# Shaping a minibinder for a Lachnospiraceae Se/S carrier-like protein

The target was a putative Se/S carrier protein-like domain-containing protein from Lachnospiraceae.

Target sequence: MREKSWKYIVTFHTTTAAMAFEKLCEAKAVPGRLIPVPKEISSGCGLAWCVDFESANLIDDLIREENPSYNSADKVWH

Starting minibinder: DEEEERRREASLREPMSDLAIVWRAEYPNARVEVADEDDDGREILLRVSDENGNVLAYYLVEYDEDGHFVGMGQQ

The two are predicted to dock like this:
């Protein structure tokens, strides 16, 4: 049973976009992993990138610098 | 049981196809294969390789006890 905490969760329109985002994060050593999108979130595919909220600015920097395909990025209790 | 195994096998088809699409943008002949599976089928290791067999990446796909997808990522 996992303990919840504040997360930064990125959603995507397609599974291919989600996996491309993961590949990019791995290449840039940006933390996180792909999870099933939480029930509280509506998105175009069932995968989301999840990272501790303490790392949210790393995600925002990656998005600004690399302009990847994504749907939304939100702070979520998960 | 047989239903859980069938569910896991079906769930790998799309991730493997999508990984191939993503990796072929940079490595046009990349292949994705199941490299290993634990005894319970809860952890599946996928291998991405080039046409010469050089490993480009490993991905771990995780399932819970009921066969539901939990998450995935590079190793």
């Amino acid at each position: 049973m996992r303990e919840k905490s504040w997360k930064y969760i990125v959603t995507f329109h397609t599974t291919t976009a989600a996996m491309a985002f993961e590949k990019l994060c791995e290449a840039k050593a940006v933390p996180g992993r792909l999870i099933p999108v939480p029930k509280e979130i509506s998105s175009g595919c069932g995968l989301a990138w999840c990272v501790d909220f303490e790392s949210a600015n790393l995600i925002d920097d990656l998005i600004r610098e690399e302009n990847p395909s994504y749907n939304s990025a939100d702070k979520v209790w998960h | 049981d047989e239903e859980e195994e069938r569910r896991r096998e079906a769930s790998l088809r799309e991730p493997m196809s999508d990984l191939a699409i993503v990796w072929r943008a940079e490595y046009p002949n990349a292949r994705v294969e199941v490299a290993d599976e634990d005894d319970d089928g809860r952890e599946i290791l996928l291998r991405v390789s080039d046409e010469n067999g050089n490993v480009l990446a490993y991905y771990l796909v995780e399932y819970d006890e009921d066969g539901h997808f939990v998450g995935m990522g590079q190793q």

Every structure and every effect on binding described here was predicted by computation, not measured.

## The binder's helix and the end of its fourth strand

Trial 1 made three mutations in the binder's helix: p.Asp18Glu, p.Val22Ile and p.Trp23Leu. Asp18 had touched target Thr15 and Met19 and hydrogen-bonded to Thr16. Val22 had rested on target Thr16, Met19, Ala20 and Lys23, and Trp23 on that same lysine. Computed binding went down, so the starting design remained the parent, the best design so far and the basis for the next trial. The variant could not be placed reliably on the target, leaving the cause unclear.

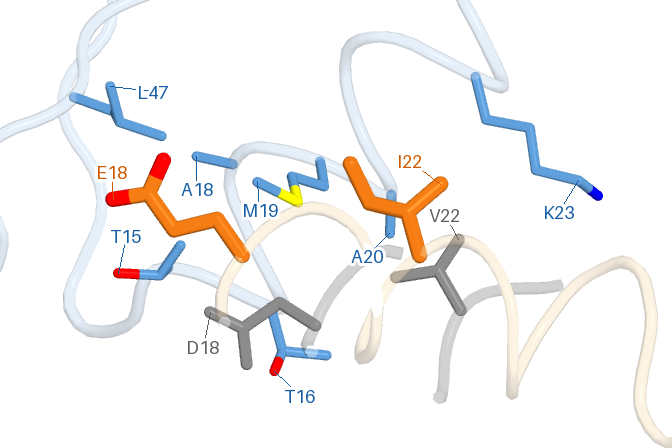
Mutations p.Val22Ile and p.Asp18Glu, overlaid on the parent's pose near target Thr15, Thr16, Met19 and Lys23, with old side chains gray, new ones orange and target residues blue. The close-ups each come from a single predicted structure, whose polar contacts are dashed; a bond that most other predictions lack is treated as absent in the text.

Trial 2 combined p.Ser17Asn, p.Val22Phe and p.Gln74Leu. Ser17 had no lasting contact, and Val22 lay against the target helix. Gln74, on the fourth strand, touched target Glu22 and Glu26, with a backbone hydrogen bond to Glu22. This variant was a far better predicted binder and became the parent. Asn17 stayed uninvolved, Phe22 covered the same residues as valine, and Leu74 added target Lys23. Larger nonpolar surfaces probably outweighed the loss of three polar links: binder Asp18 to target Thr16, binder Glu26 to target Lys23, and binder Tyr59 to target Glu22. No single mutation could be credited.

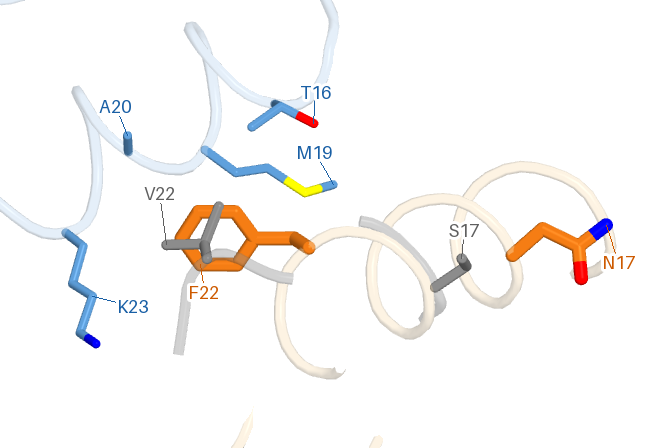
Mutations p.Val22Phe and p.Ser17Asn, with target Thr16, Met19, Ala20 and Lys23.

In trial 3, p.Arg13Ser and p.Ala25Lys changed helix residues with no persistent contacts, while p.Leu74Gln replaced the leucine lying on target Glu22, Lys23 and Glu26. The modelled interaction got weaker, and the parent stayed. Binder Lys25 gained a hydrogen bond to target Thr16, but Gln74 missed target Lys23, a loss of packing that may have contributed.

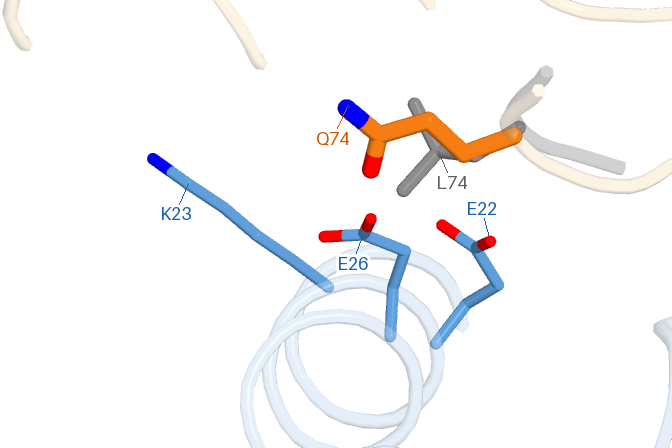
Mutation p.Leu74Gln beside target Glu22, Lys23 and Glu26.

Trial 4 tested p.Asp18Glu alone, where the aspartate sat against target Thr15 and Met19. It was predicted to be very damaging and was dropped. Glu18 kept the same charge and neighbours, so the contacts did not explain the result. Its extra methylene may have fitted poorly.

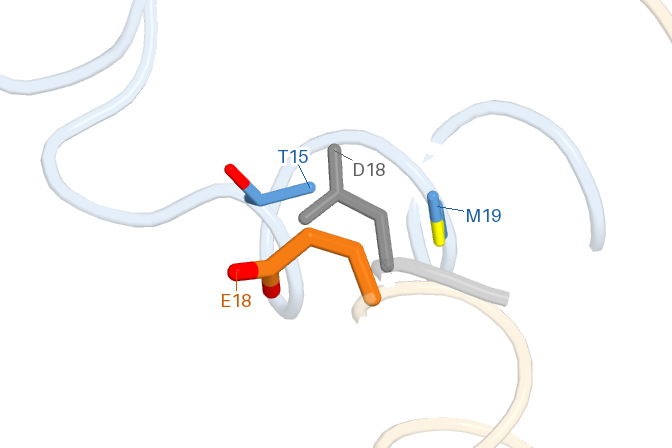
Mutation p.Asp18Glu beside target Thr15 and Met19.

Trial 5, p.Leu74Arg, replaced the side chain spanning target Glu22, Lys23 and Glu26. Computed binding fell steeply, and the leucine was kept. No dependable bound structure emerged. Two nearby glutamates might seem to invite arginine, but this spot may depend more on packing against their carbon stems, and target Lys23 could repel a positive charge.

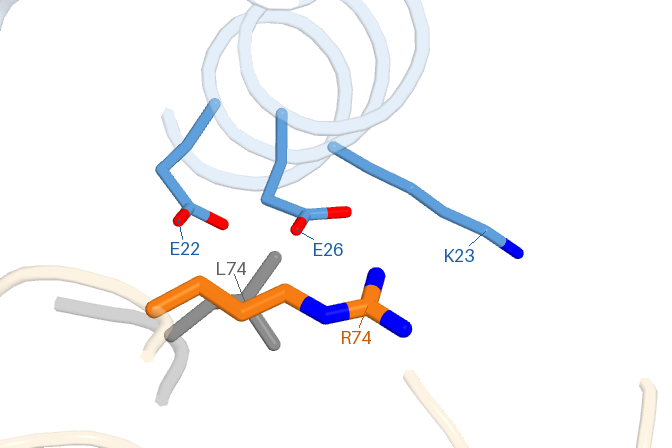
Mutation p.Leu74Arg with target Glu22, Lys23 and Glu26.

## The rim of the interface

Trial 6 introduced p.Pro15Ile in the binder's helix. The proline had touched target Met19 in the starting design but had no consistent contact in the parent. The variant was predicted to bind far better and became the new parent. Ile15 only grazed target Met19, which hardly explained so large a gain. Proline lacks the backbone NH used in helical hydrogen bonds, so replacing it may have steadied or reshaped the helix.

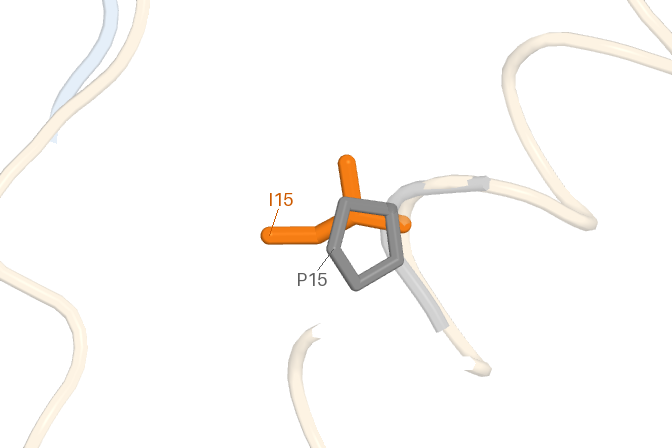
Mutation p.Pro15Ile, with no target residue near enough to be drawn.

Trial 7 made p.Tyr59Lys on the third strand, where the tyrosine brushed target Glu22. The result was a poorer predicted binder, and Tyr59 stayed. Lys59 formed salt bridges with target Glu22 and Glu26, but binder Leu74 lost its packing and backbone hydrogen bond with Glu22. Surface salt bridges compete with water, and these probably did not repay what they displaced.

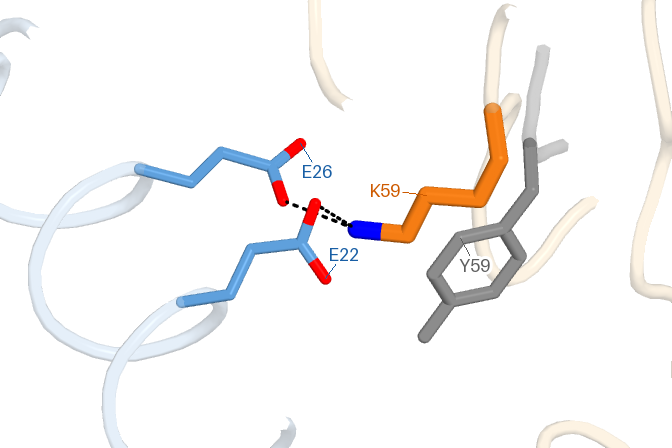
Mutation p.Tyr59Lys with target Glu22 and Glu26.

Trial 8, p.Ile15Leu, exchanged the isoleucine at the edge of target Met19 for its isomer. The swap was predicted to be tolerated, with essentially no change, and the parent kept Ile15. Leu15 lightly touched target Met19 and Leu47. This fitted the idea that losing proline mattered more than the exact shape of its replacement.

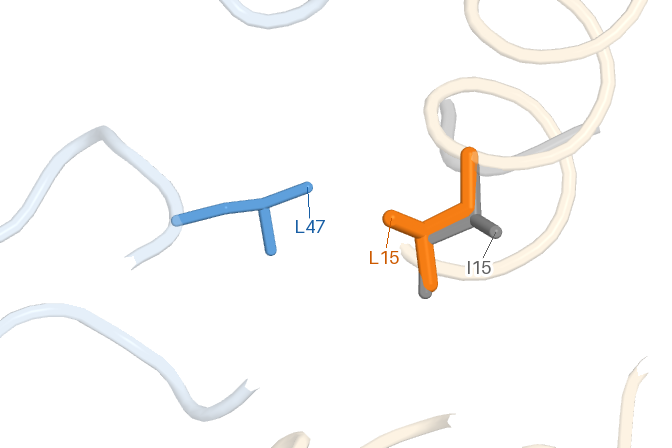
Mutation p.Ile15Leu near target Leu47.

## Around target Met19 and the neighbouring strand

Trial 9 brought together p.Asp18Lys, p.Leu19Arg and p.Gly73His. Asp18 had contacted target Thr15 and Met19, Leu19 shared that methionine, and Gly73 skimmed target Glu22. The modelled interaction got much weaker, and none was kept. The variant's position on the target was uncertain. Two long, positive side chains may have suited the nonpolar methionine badly, though the histidine could also have been responsible.

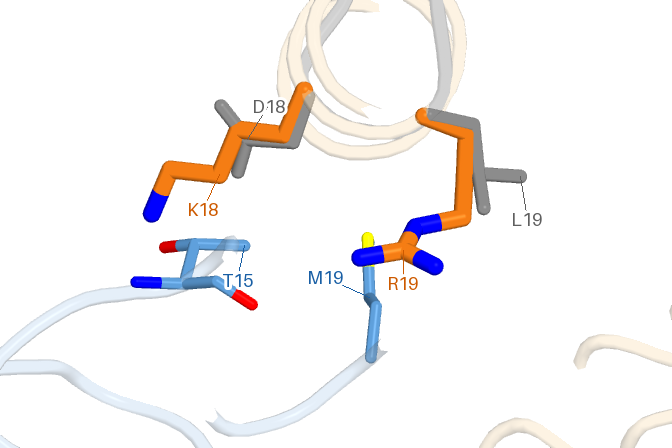
Mutations p.Asp18Lys and p.Leu19Arg, overlaid on the parent's pose by target Thr15 and Met19.

Trial 10 comprised p.Asp18Leu, p.Glu62Asp and p.Phe69Val. In the parent, Asp18 met target Thr15 and Met19, Glu62 formed a salt bridge with target Arg33, and the loop residue Phe69 lay on target Pro36 and Leu47. Computed binding went down sharply, leaving the parent in place. Asp62 preserved the salt bridge, but Leu18 lost target Met19, and Val69 retained only a glancing contact with target Pro36. Thinner packing at either site was a plausible cause.

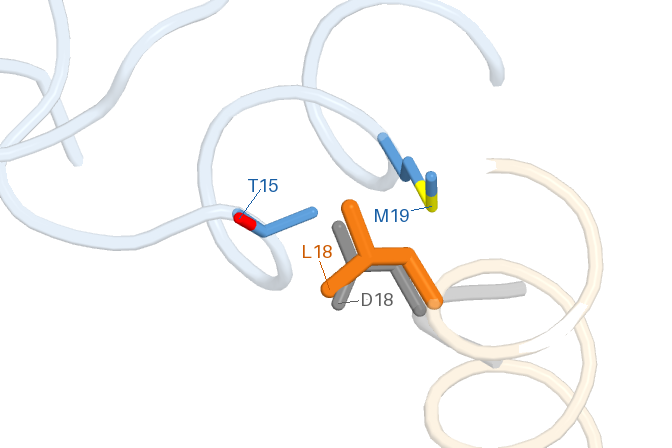
Mutation p.Asp18Leu with target Thr15 and Met19.

## Binder position 22 and the target helix

Trial 11 isolated p.Phe22Leu, replacing the ring that covered target Thr16, Met19, Ala20 and Lys23. The variant was predicted to bind worse and was set aside. Leu22 no longer reached target Thr16, although binder Ile21 picked up that contact and binder Met72 gained target Met19. The broad ring apparently covered this patch better than leucine could.

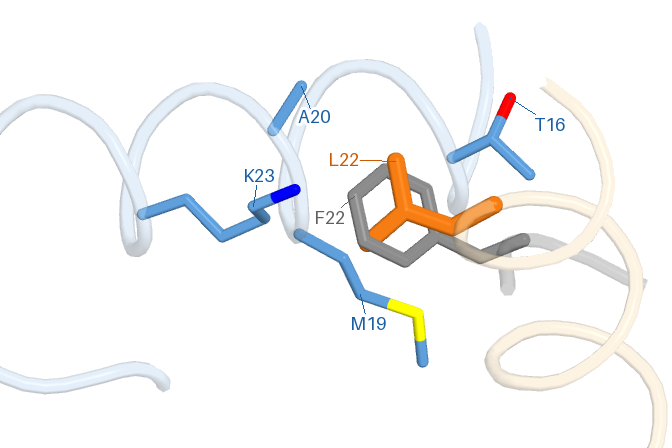
Mutation p.Phe22Leu against target Thr16, Met19, Ala20 and Lys23.

Trial 12 joined p.Phe22Leu with p.Glu62Lys and p.Phe69Tyr, altering the ring on the target helix, the partner of target Arg33, and the ring on target Pro36 and Leu47. The set was predicted to be severely damaging and was discarded. It gave no trustworthy binding arrangement. Repulsion between binder Lys62 and target Arg33 may have added to the leucine's cost, as may the tyrosine's hydroxyl.

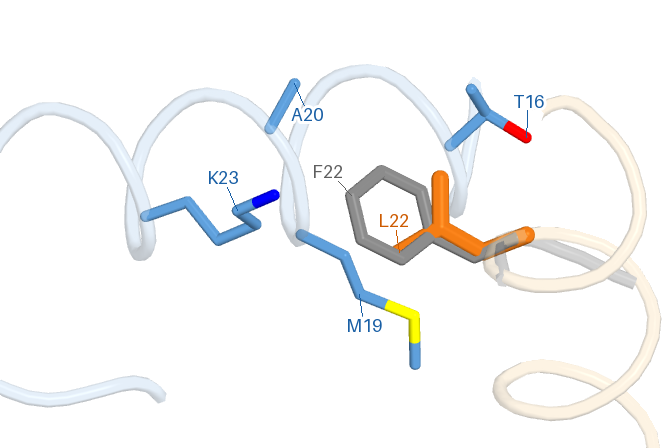
Mutation p.Phe22Leu, overlaid on the parent's pose with target Thr16, Met19, Ala20 and Lys23.

Trial 13 carried p.Phe22Ile, p.Tyr59Phe and p.Gly71Ser. Phe22 had lain across the target helix, Tyr59 just reached target Glu22, and Gly71 made a backbone hydrogen bond to target Arg33. This was a much poorer predicted binder, so the parent stood. Its placement was too doubtful to interpret, but branched isoleucine might have fitted badly, or serine might have crowded the strand.

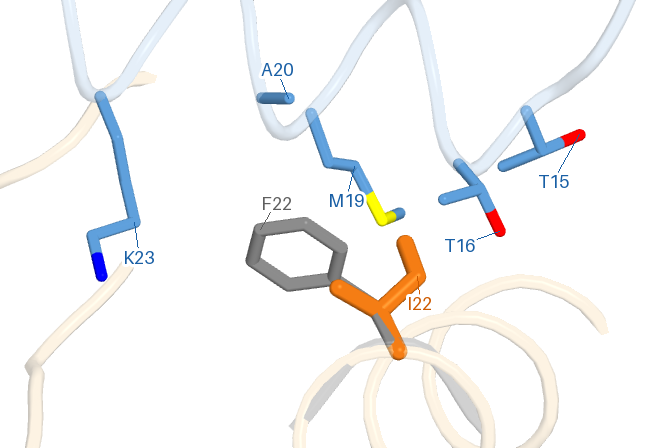
Mutation p.Phe22Ile, overlaid on the parent's pose with target Thr15, Thr16, Met19, Ala20 and Lys23.

In trial 14, p.Phe22Arg alone replaced the ring over target Thr16, Met19, Ala20 and Lys23. Computed binding dropped a long way, and Phe22 remained. No reliable complex was obtained. Arginine probably brought an unwelcome charge to a largely nonpolar patch bordered by a lysine.

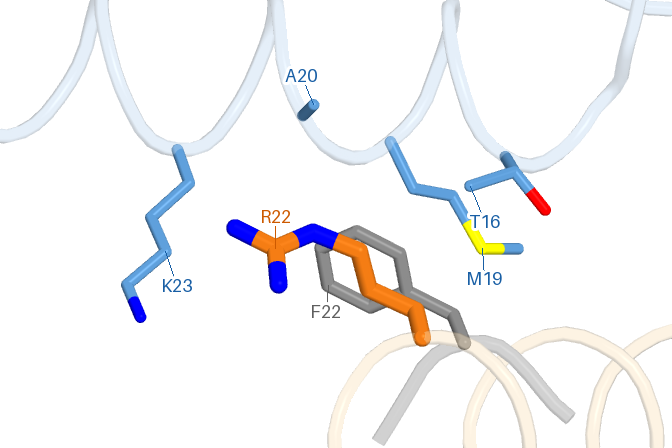
Mutation p.Phe22Arg with target Thr16, Met19, Ala20 and Lys23.

Trial 15 applied p.Phe22Val, p.Ala25Lys and p.Leu74Gln. Phe22 and Leu74 had both included target Lys23 among their contacts, while Ala25 had no regular partner. The modelled interaction weakened, and the mutations were dropped. Neither Val22 nor Gln74 reached target Lys23, and Lys25 made no stable contact. New contacts appeared, including an extra hydrogen bond from Gln74 to target Glu22, but they seemingly could not replace the packing around the target lysine.

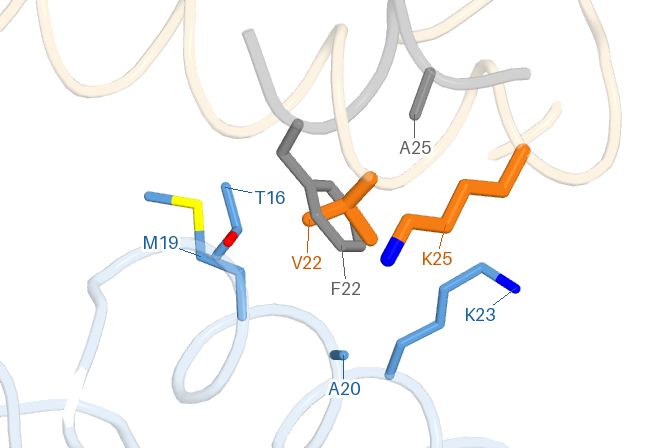
Mutations p.Phe22Val and p.Ala25Lys, with target Thr16, Met19, Ala20 and Lys23.

## Across the binder's helix and sheet

Trial 16 grouped p.Asp18Glu, p.Leu19Lys and p.Leu74Glu. Asp18 and Leu19 had shared target Met19, and Leu74 had spanned target Glu22, Lys23 and Glu26. The variant was predicted to bind worse and was not adopted. Glu18 kept the aspartate's contacts, and Lys19 added a salt bridge to target Glu22. Glu74, however, lost the backbone hydrogen bond and touched only target Glu26, whose like charge probably repelled it. The decline was smaller than with p.Asp18Glu alone in an earlier parent, suggesting that these effects did not simply add up.

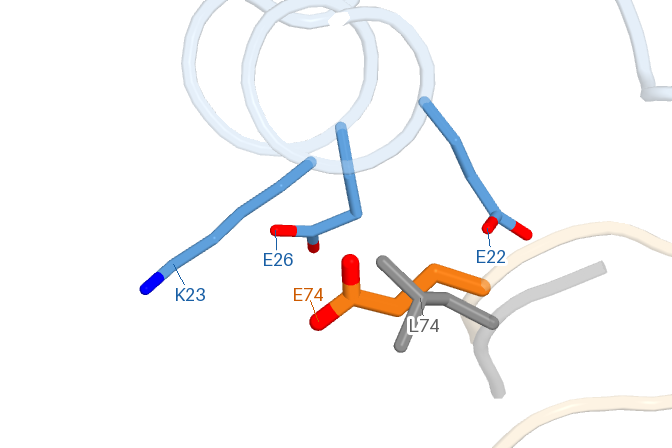
Mutation p.Leu74Glu with target Glu22, Lys23 and Glu26.

Trial 17 involved p.Asp18Tyr, p.Phe22Asp and p.Val70Phe. Asp18 and Phe22 had sat on the target helix, with Val70 faintly touching target Ile35 and Pro36. Computed binding went far down, and the parent was retained. Tyr18 lost target Met19, and Phe70 contacted target Arg2 instead of the strand. Asp22 formed a salt bridge with target Lys23 but gave up Thr16 and Ala20. Lost packing again seemed to outweigh a new charge pair.

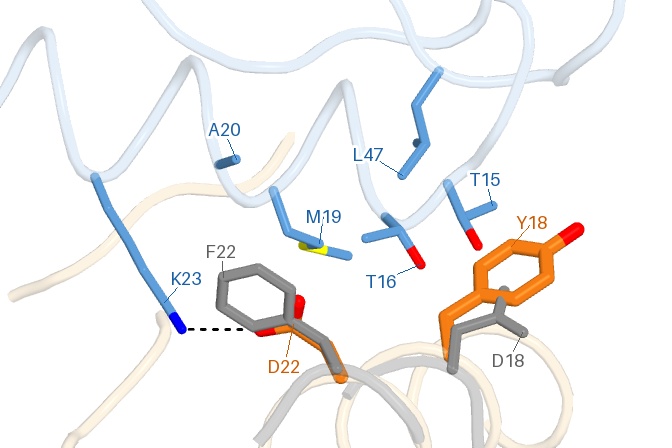
Mutations p.Phe22Asp and p.Asp18Tyr, with target Thr15, Thr16, Met19, Ala20 and Lys23.

Trial 18 made p.Met72Phe on the fourth strand, where methionine lay against target Leu34 and shared a backbone-to-backbone hydrogen bond with it. The mutation was predicted to be highly damaging and was not kept. Phe72 preserved both interactions and added target Met19 and Leu47, so the contacts offered no explanation. A rigid ring may have strained a space that suited flexible methionine.

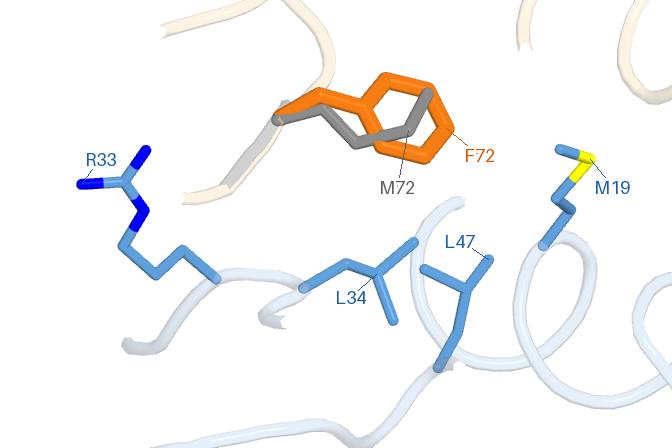
Mutation p.Met72Phe among target Met19, Arg33, Leu34 and Leu47.

## The whole interface

The best design came from trial 6 and carried p.Pro15Ile, p.Ser17Asn, p.Val22Phe and p.Gln74Leu. It was a far better predicted binder than the starting design, with a confidently modelled interface.

Final sequence: DEEEERRREASLREIMNDLAIFWRAEYPNARVEVADEDDDGREILLRVSDENGNVLAYYLVEYDEDGHFVGMGLQ

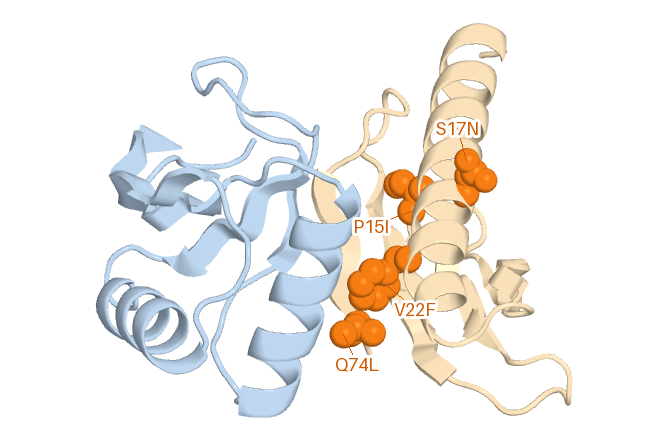
The final complex, with the target pale blue, the binder pale orange and the side chains that differ from the start as orange spheres.

On the target helix, the predictions favored nonpolar packing, even against charged residues. Binder Phe22 supplied a broad ring over target Thr16, Met19, Ala20 and Lys23, and binder Leu74 lay across target Glu22, Lys23 and Glu26. The binder's short Asp18 and nonpolar Leu19 met target Met19, while its Trp23 leaned on target Lys23. At binder position 15, isoleucine or leucine was preferred to proline.

Along the target strand, the favored design had binder Gly71 and Met72 making backbone hydrogen bonds to target Arg33 and Leu34. Its acidic Glu62 paired with target Arg33, and its aromatic Phe69 covered target Pro36 and Leu47. Binder positions 19, 23, 62, 69 and 71 were changed only in combinations, so their individual needs were less certain.

The predictions argued against smaller or charged residues at binder position 22, polar or charged ones at 74, glutamate at 18, lysine at 59 and phenylalanine at 72. Above all, they favored preserving close packing and backbone hydrogen bonds over trading them for new salt bridges.